The target was a cupin domain from Paraburkholderia.

Target sequence: MIQMIDIGAVAGDTPEGYSNKVLTSVNDHDVHLSVMDAPFFWHFHPDSDETFFVVEGALTIEFEDGSIDLQAGQLLTVPAGTRHRTRPVGARSVNLTVEKKDATTVQCDAPPHRTARLD

Starting minibinder sequence: SEKEREKIEKIIEKLQEALKLAQELREEYKKQDRGGDPELDKIRRELKSDILYYRARIDYYQDKL

A model of the two together, with the target as the first chain:
Amino acid sequence: MIQMIDIGAVAGDTPEGYSNKVLTSVNDHDVHLSVMDAPFFWHFHPDSDETFFVVEGALTIEFEDGSIDLQAGQLLTVPAGTRHRTRPVGARSVNLTVEKKDATTVQCDAPPHRTARLD
Amino acid sequence: SEKEREKIEKIIEKLQEALKLAQELREEYKKQDRGGDPELDKIRRELKSDILYYRARIDYYQDKL
Repeated sequence: MIQMIDIGAVAGDTPEGYSNKVLTSVNDHDVHLSVMDAPFFWHFHPDSDETFFVVEGALTIEFEDGSIDLQAGQLLTVPAGTRHRTRPVGARSVNLTVEKKDATTVQCDAPPHRTARLD
Repeated sequence: SEKEREKIEKIIEKLQEALKLAQELREEYKKQDRGGDPELDKIRRELKSDILYYRARIDYYQDKL
């Protein structure tokens, strides 16, 4: 069945501001709608890449060696096995994510802090 | 404040209840899906996402206590 999905309408029906829904599927991958008003935990997916596309607001994706802020209309793919953490830049972000159906989520610790001595 | 702490604790309690129900419901749909029903399979995948998001939000509020 071919069905248009209005992302703004679906996100508007999520008043609590923190949710993840499976919107639709493409072959063996799901397209998720992620609405965030708080951070997610540090994790990785050993068996799937994960693409993030920001629809509304902005999203920080933290990695072991830095972070990237995605603005609305920007897209980034996190490769399988890469430890990361997401959070809204401001009060709220609305994002699409794409990953394999039944992708494994492995929660992990935050990366250790390190003070490097150079010299 | 004590009032803010009480509200946070109540939010955590409700999230924990929702998490437990989502886990139970997901297990129930696993038992019903003997023939690979695509609609049941999608519901189970969505419940997995709900569970992960409930866990993350509980962690967030617990860090505020």

All structures and binding effects here are model predictions, and experiments might show something different.

## Trial 1: Positions 56 and 59

Given A56G and D59I, the binder was predicted to bind worse than the starting design. Both sites lay on its second helix, which formed the interface. A56 had rested against the target's aromatic Y18, F40 and F41, whereas glycine only grazed Y18. I59 reached those same rings, but gave up the hydrogen bond from D59 to target Q107. The binder also adopted a different pose, so the loss could not be assigned to either edit. The starting design remained the running best.

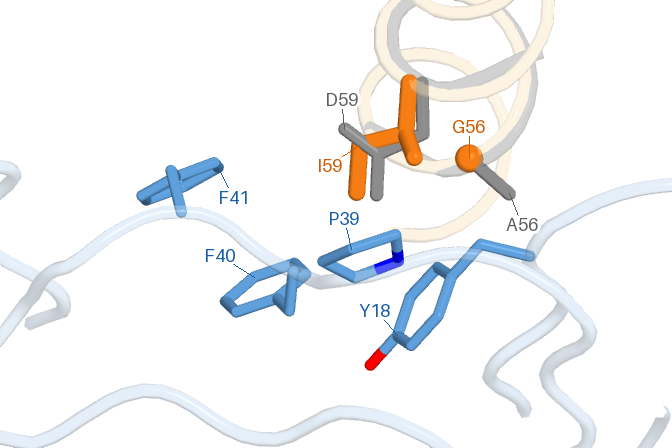
D59I and A56G near target Y18, F40 and F41, with the old binder laid onto the new pose and old side chains in gray, new ones in orange and target residues in blue. These views use one predicted model apiece and draw its polar contacts as dashes; a bond that most other predictions lack is treated as absent in the text.

## Trial 2: Positions 53 and 56

Y53W with A56K was a large predicted setback and was discarded. Binder Y53 had lain against target Y18, S19, N20 and F40, hydrogen bonding to N20 and S34. Tryptophan enlarged that ring and removed its hydroxyl, while lysine put a long, charged side chain where A56 had met the aromatic patch. Crowding was a plausible cause, but the variant could not be placed reliably on the target.

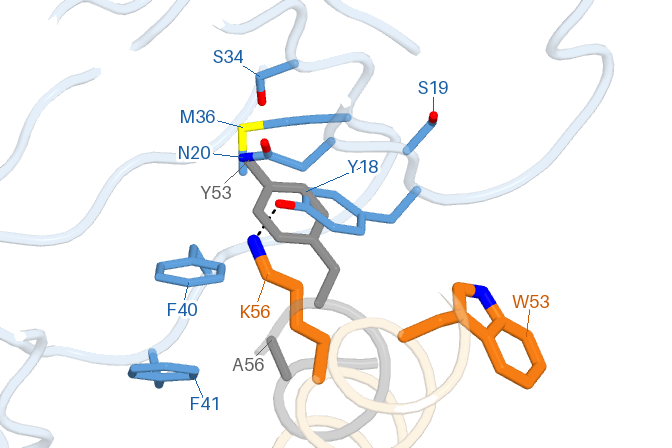
Y53W and A56K with target Y18, N20, S34, F40 and F41.

## Trial 3: Positions 46, 49 and 55

The affinity of the E46R, S49D, R55H variant was estimated to be far lower than that of the running best, and it was dropped. Binder E46 had touched target K21, while S49 and R55 had hydrogen bonded to N20 and Q107, respectively. Arginine may have been repelled by K21, and aspartate lacked serine's ability to donate a hydrogen bond. No dependable pose emerged to test these explanations.

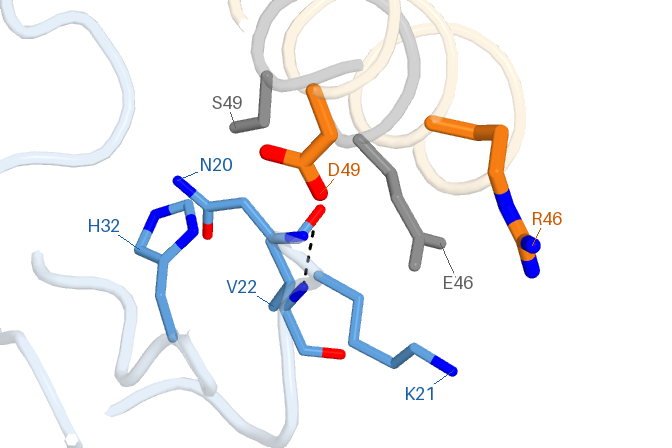
S49D and E46R with target N20, K21, V22 and H32.

## Trial 4: Positions 48 and 57

With K48M and R57K, the modelled binder held the target much less firmly, so neither edit was kept. Binder K48 had donated a hydrogen bond to the backbone of target A103, which methionine's side chain could not do. R57 had leaned on target Y18 and formed a salt bridge with D37. Lysine preserved the charge but lacked arginine's flat guanidinium group. The variant's position was uncertain, and either change could have mattered.

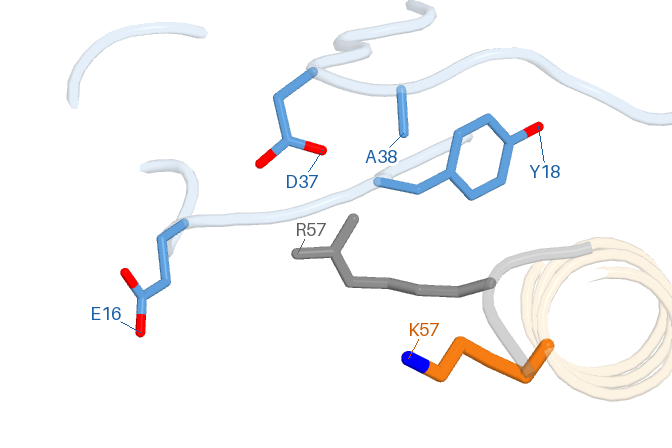
R57K with target E16, Y18, D37 and A38.

## Trial 5: Positions 49, 56 and 57

Given S49N, A56E and R57E, the binder was expected to bind far worse, and the edits were rejected. Asparagine enlarged the binder residue beside target N20, E56 brought charge to the aromatic patch, and E57 reversed the charge that had paired with target D37. Repulsion and the cost of burying a carboxylate were both possible, although no trustworthy pose was obtained.

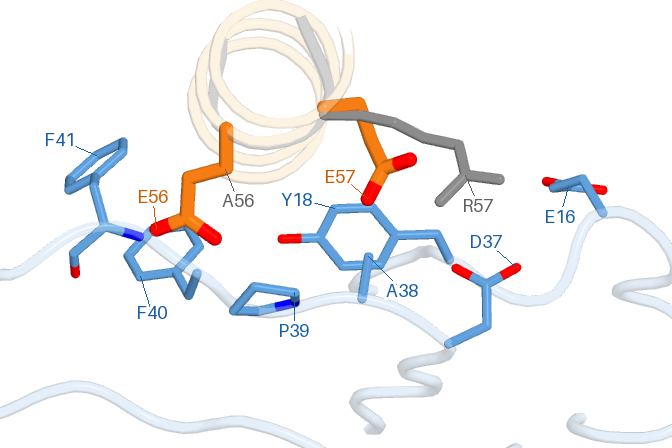
A56E and R57E laid onto the earlier design's pose, with target Y18, D37, F40 and F41.

## Trial 6: Positions 45 and 59

R45S with D59Y was a predicted improvement and became the running best. Binder R45 had formed a salt bridge with target D30 and a hydrogen bond with S25, but also sat close to the like-charged K101. Serine removed that charge, hydrogen bonded to D30 and touched V22. Y59 exchanged the aspartate's bond to target Q107 for contact with F40 and F41 and a hydrogen bond to R85. An aromatic ring with a polar tip appeared well suited to this surface.

The pose shifted as well. Binder K48 gained a salt bridge with target E99 and a hydrogen bond to the K100 backbone, and binder R26 bonded to the K101 backbone. Binder D41 no longer sat near the like-charged target D102, while binder K42 and E46 lost their contacts with V22 and K21. Any of these changes could have influenced the result.

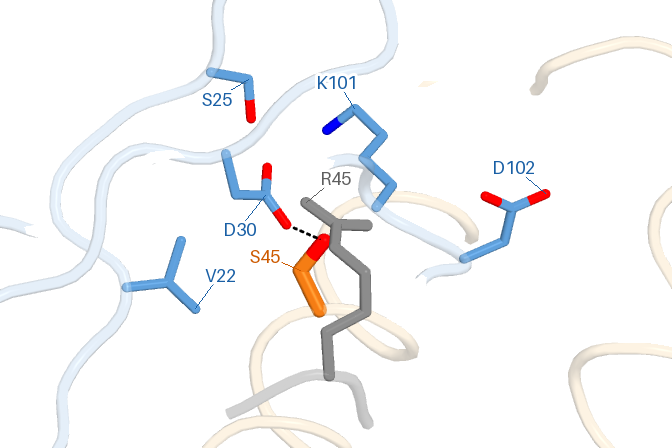
R45S with target V22, S25, D30, K101 and D102.

## Trial 7: Positions 45 and 55

The S45Y, R55K variant's affinity was estimated to be well below that of the running best, and it was set aside. Tyrosine replaced the compact binder serine beside target V22 and D30. In the shifted pose, binder R55 had lain along target F41 and T105 and bonded to the T105 backbone, an arrangement lysine may have been unable to reproduce. The variant had no well-defined placement.

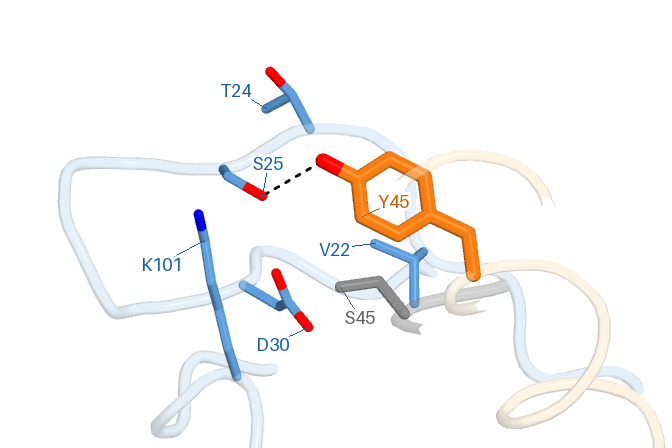
S45Y with target V22, T24, S25 and D30.

## Trial 8: Positions 52, 60 and 61

With L52Y, Y60R and Y61K, the binder was computed to hold the target far less firmly, and the running best stood. Binder L52 had touched target T105, Y60 had covered E16, G17 and A38, and Y61 had hydrogen bonded to E16. Positive charges near E16 might have seemed complementary, but they came at the expense of both rings and alongside added bulk at 52. The pose was too uncertain to separate these effects.

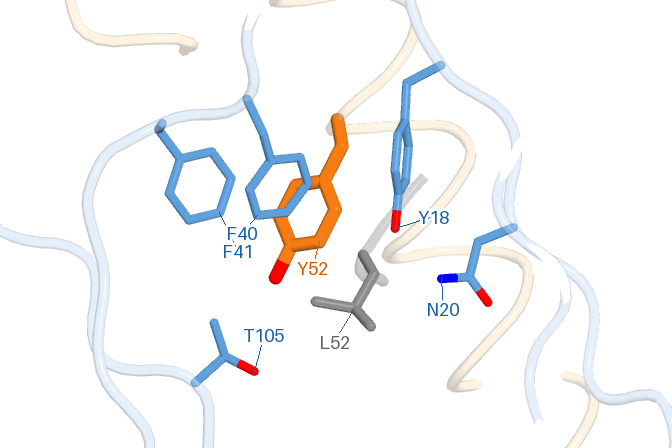
L52Y laid onto the earlier design's pose, with target Y18, N20, F40 and T105.

## Trial 9: Positions 40 and 53

Given L40Y and Y53S, the binder was predicted to bind better, and both edits were carried forward. Binder position 40, on the second helix, made no lasting target contact with either side chain. Y53, closely engaged in the starting pose, by now only brushed target Y18 and S19. Serine instead hydrogen bonded to the N20 backbone, suggesting that a small hydroxyl side chain fitted this strand better.

Binder E46, L52 and R57 gained contacts with target V22, N20 and P15, respectively, while R26 lost its bond to K101. The contacts pointed to Y53S, but a contribution from L40Y could not be excluded.

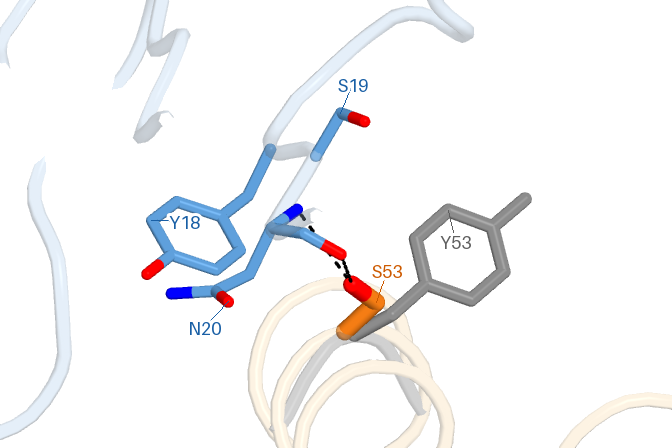
Y53S with target Y18, S19 and N20.

## Trial 10: Positions 52 and 55

L52I with R55A was a predicted setback and was not retained. Isoleucine kept the binder's contacts with target F40 and T105 but traded N20 for Y18. Alanine still touched target F41, yet lost both the contact with T105 and the hydrogen bond to its backbone. The shortening at 55 was the more evident explanation, although isoleucine's different branching could also have contributed.

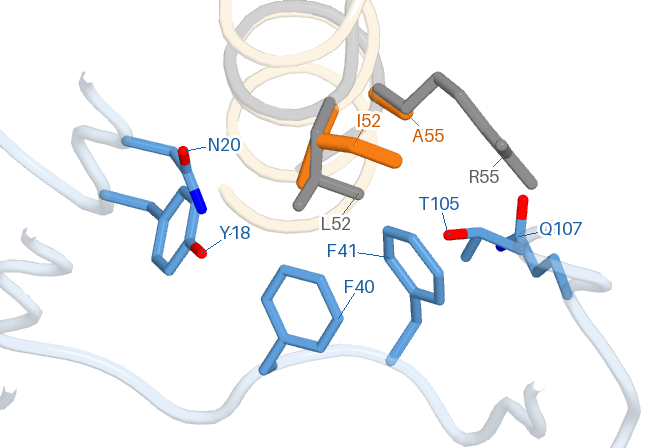
L52I and R55A with target Y18, N20, F40, F41 and T105.

## Trial 11: Positions 53 and 60

The affinity of the S53G, Y60T variant was estimated to be lower than that of the running best, which was kept. Glycine lost the binder's hydrogen bond to the target N20 backbone and only skimmed Y18. Y60 had spread over target E16, G17 and A38, whereas threonine scarcely reached A38 and P39. Binder R57 and Y61 also lost touch with P15 and E16, suggesting that this end of the helix had loosened.

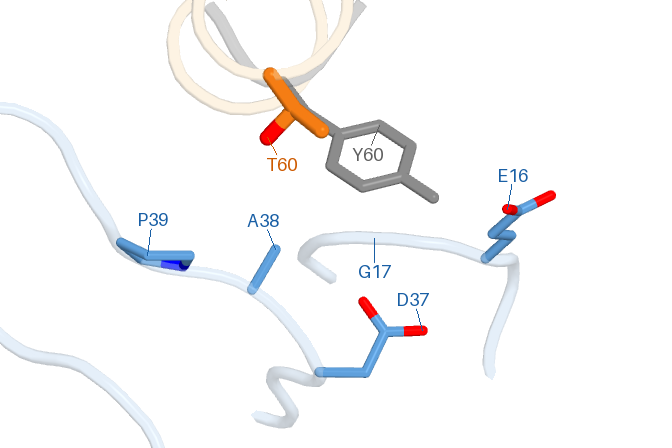
Y60T with target E16, G17, A38 and P39.

## Trial 12: Positions 7, 34 and 56

With K7Y, R34K and A56G, the modelled binder held the target more firmly, and this became the running best. Binder position 7, on the first helix, and position 34, in a loop, had no persistent target contacts before or after. G56 made only light contact with target Y18, F40 and F41, where alanine had pressed against Y18 and F40. Binder Y59 gained contact with target P39, while L52 lost F40.

The contacts did not clearly explain the gain. A56G had also been part of the predicted setback in trial 1, so its effect may have depended on the pose and its neighbors, or the distant edits may have been responsible.

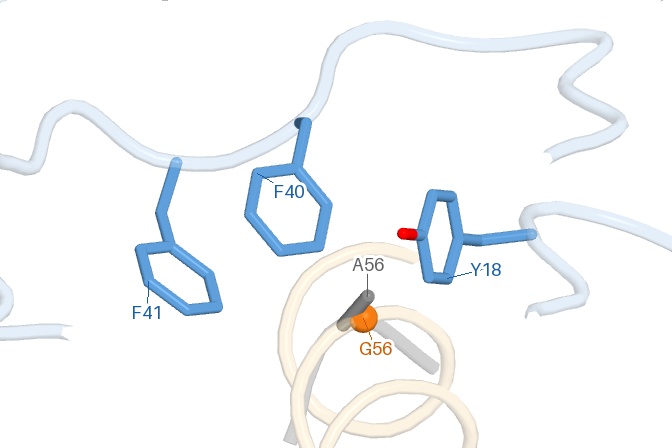
A56G with target Y18, F40 and F41.

## Trial 13: Positions 49 and 60

Given S49W and Y60E, the binder was expected to bind much worse, and both were discarded. Binder S49 had nestled against target N20 and K21, hydrogen bonding to N20, H32 and the V22 backbone, in a space probably too tight for tryptophan. Y60 had both covered and hydrogen bonded to target E16, which glutamate could have repelled. No credible binding arrangement was found.

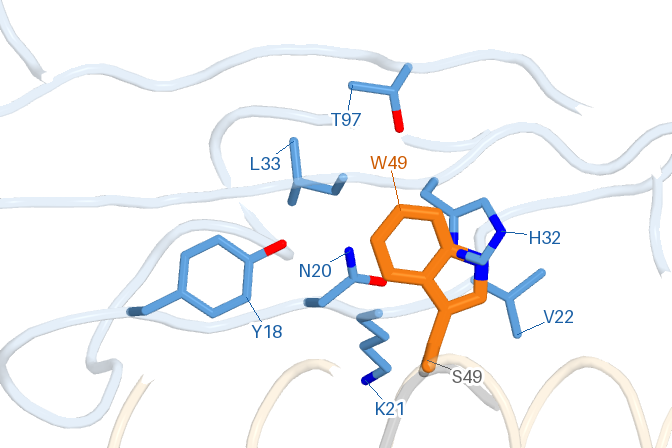
S49W laid onto the earlier design's pose, with target N20, K21, V22 and H32.

## Trial 14: Positions 52 and 55

L52N with R55H was a large predicted setback and was rejected. The polar N52 still met target N20, and the shorter H55 still met F41, but both binder residues lost T105, including the hydrogen bond to its backbone. The Y60 bond and Y61 contact with target E16 also disappeared. Together with trial 10, this suggested that engaging the T105 loop helped to seat the helix.

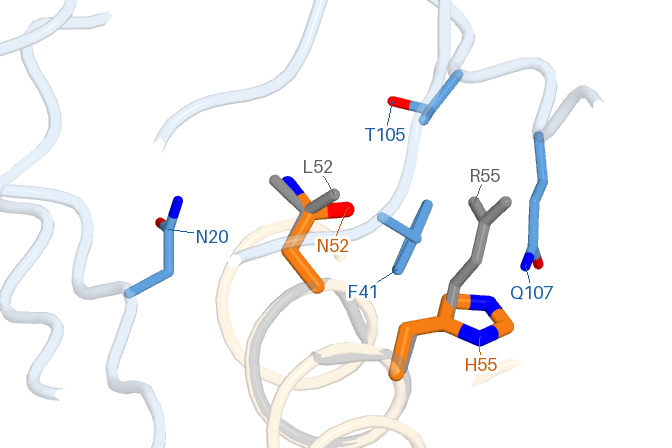
L52N and R55H with target N20, F41 and T105.

## Trial 15: Positions 45, 49 and 52

The S45W, S49T, L52F variant's affinity was estimated to be far below that of the running best, and it was dropped. W45 touched target V22, T24 and S25, but exchanged the hydrogen bond to D30 for one to S25. T49 kept the bond to the V22 backbone and lost those to N20 and H32. F52 met N20 and H32 but left T105.

Binder R44 gained a salt bridge with target D30 and contacts with S25 and K101, while E46 lost V22. These additions did not compensate, perhaps because the larger side chains disturbed the helix's close fit against the strand.

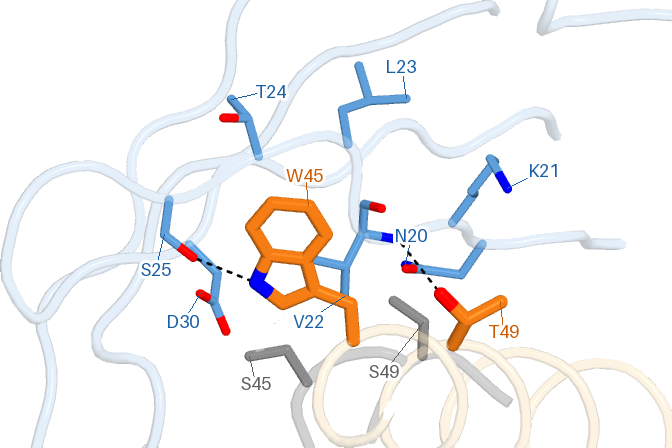
S45W and S49T with target N20, K21, V22, S25 and D30.

## Trial 16: Positions 46, 53 and 57

With E46V, S53T and R57S, the binder was predicted to hold the target about as firmly, and the running best was unchanged. V46 preserved the contact with target V22, and T53 preserved the hydrogen bond to the N20 backbone. S57 lost P15 and only grazed Y18. Binder S49 gained side-chain contact with V22 but lost its hydrogen bonds to N20, H32 and the V22 backbone. Those bonds therefore seemed dispensable here, or their loss was offset.

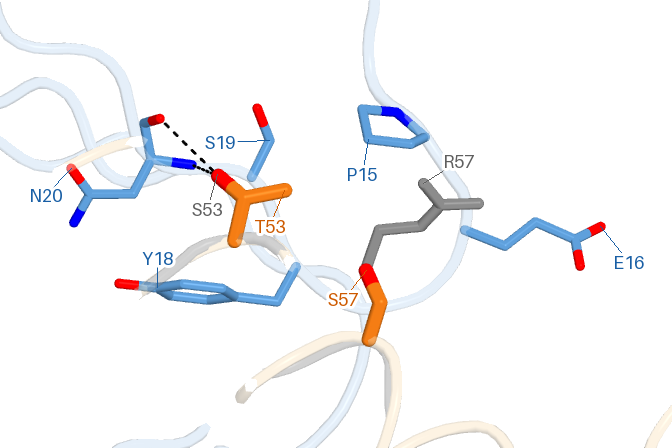
S53T and R57S with target P15, E16, Y18 and N20.

## Overall best design

The best design came from trial 12 and carried K7Y, R34K, L40Y, R45S, Y53S, A56G and D59Y. It was predicted to bind far better than the start, with a confidently modelled interface.

Final sequence: SEKEREYIEKIIEKLQEALKLAQELREEYKKQDKGGDPEYDKIRSELKSDILSYRGRIYYYQDKL

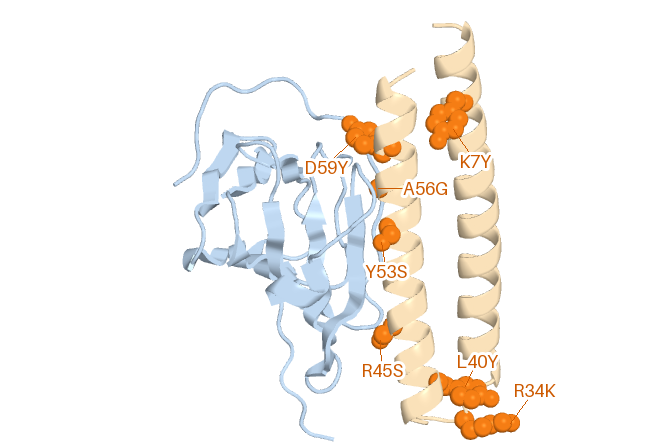
The final complex, with the target in pale blue, the binder in pale orange and side chains that differ from the start as orange spheres.

## What the predictions favored

The predictions favored a helix with small polar side chains along the target's N20–V22 strand and nearby D30 and H32: serine at binder positions 45 and 49, and serine or threonine at 53. Beside the target's aromatic patch, they favored glycine or alanine at 56 and tyrosine at 59, which reached P39, F40, F41 and R85. Binder K48 paired with target E99 and the K100 and K101 backbone, L52 and R55 held T105, and Y60 and Y61 engaged the E16 loop. Positions 46 and 57 tolerated valine and serine in the final pose.

Variants with aromatic side chains at 45, any replacement at 49, tryptophan at 53 or charge at 56 were predicted to bind worse, as were those replacing K48, L52, R55 or Y60. Because every trial combined edits, these preferences were inferences from combinations rather than isolated effects.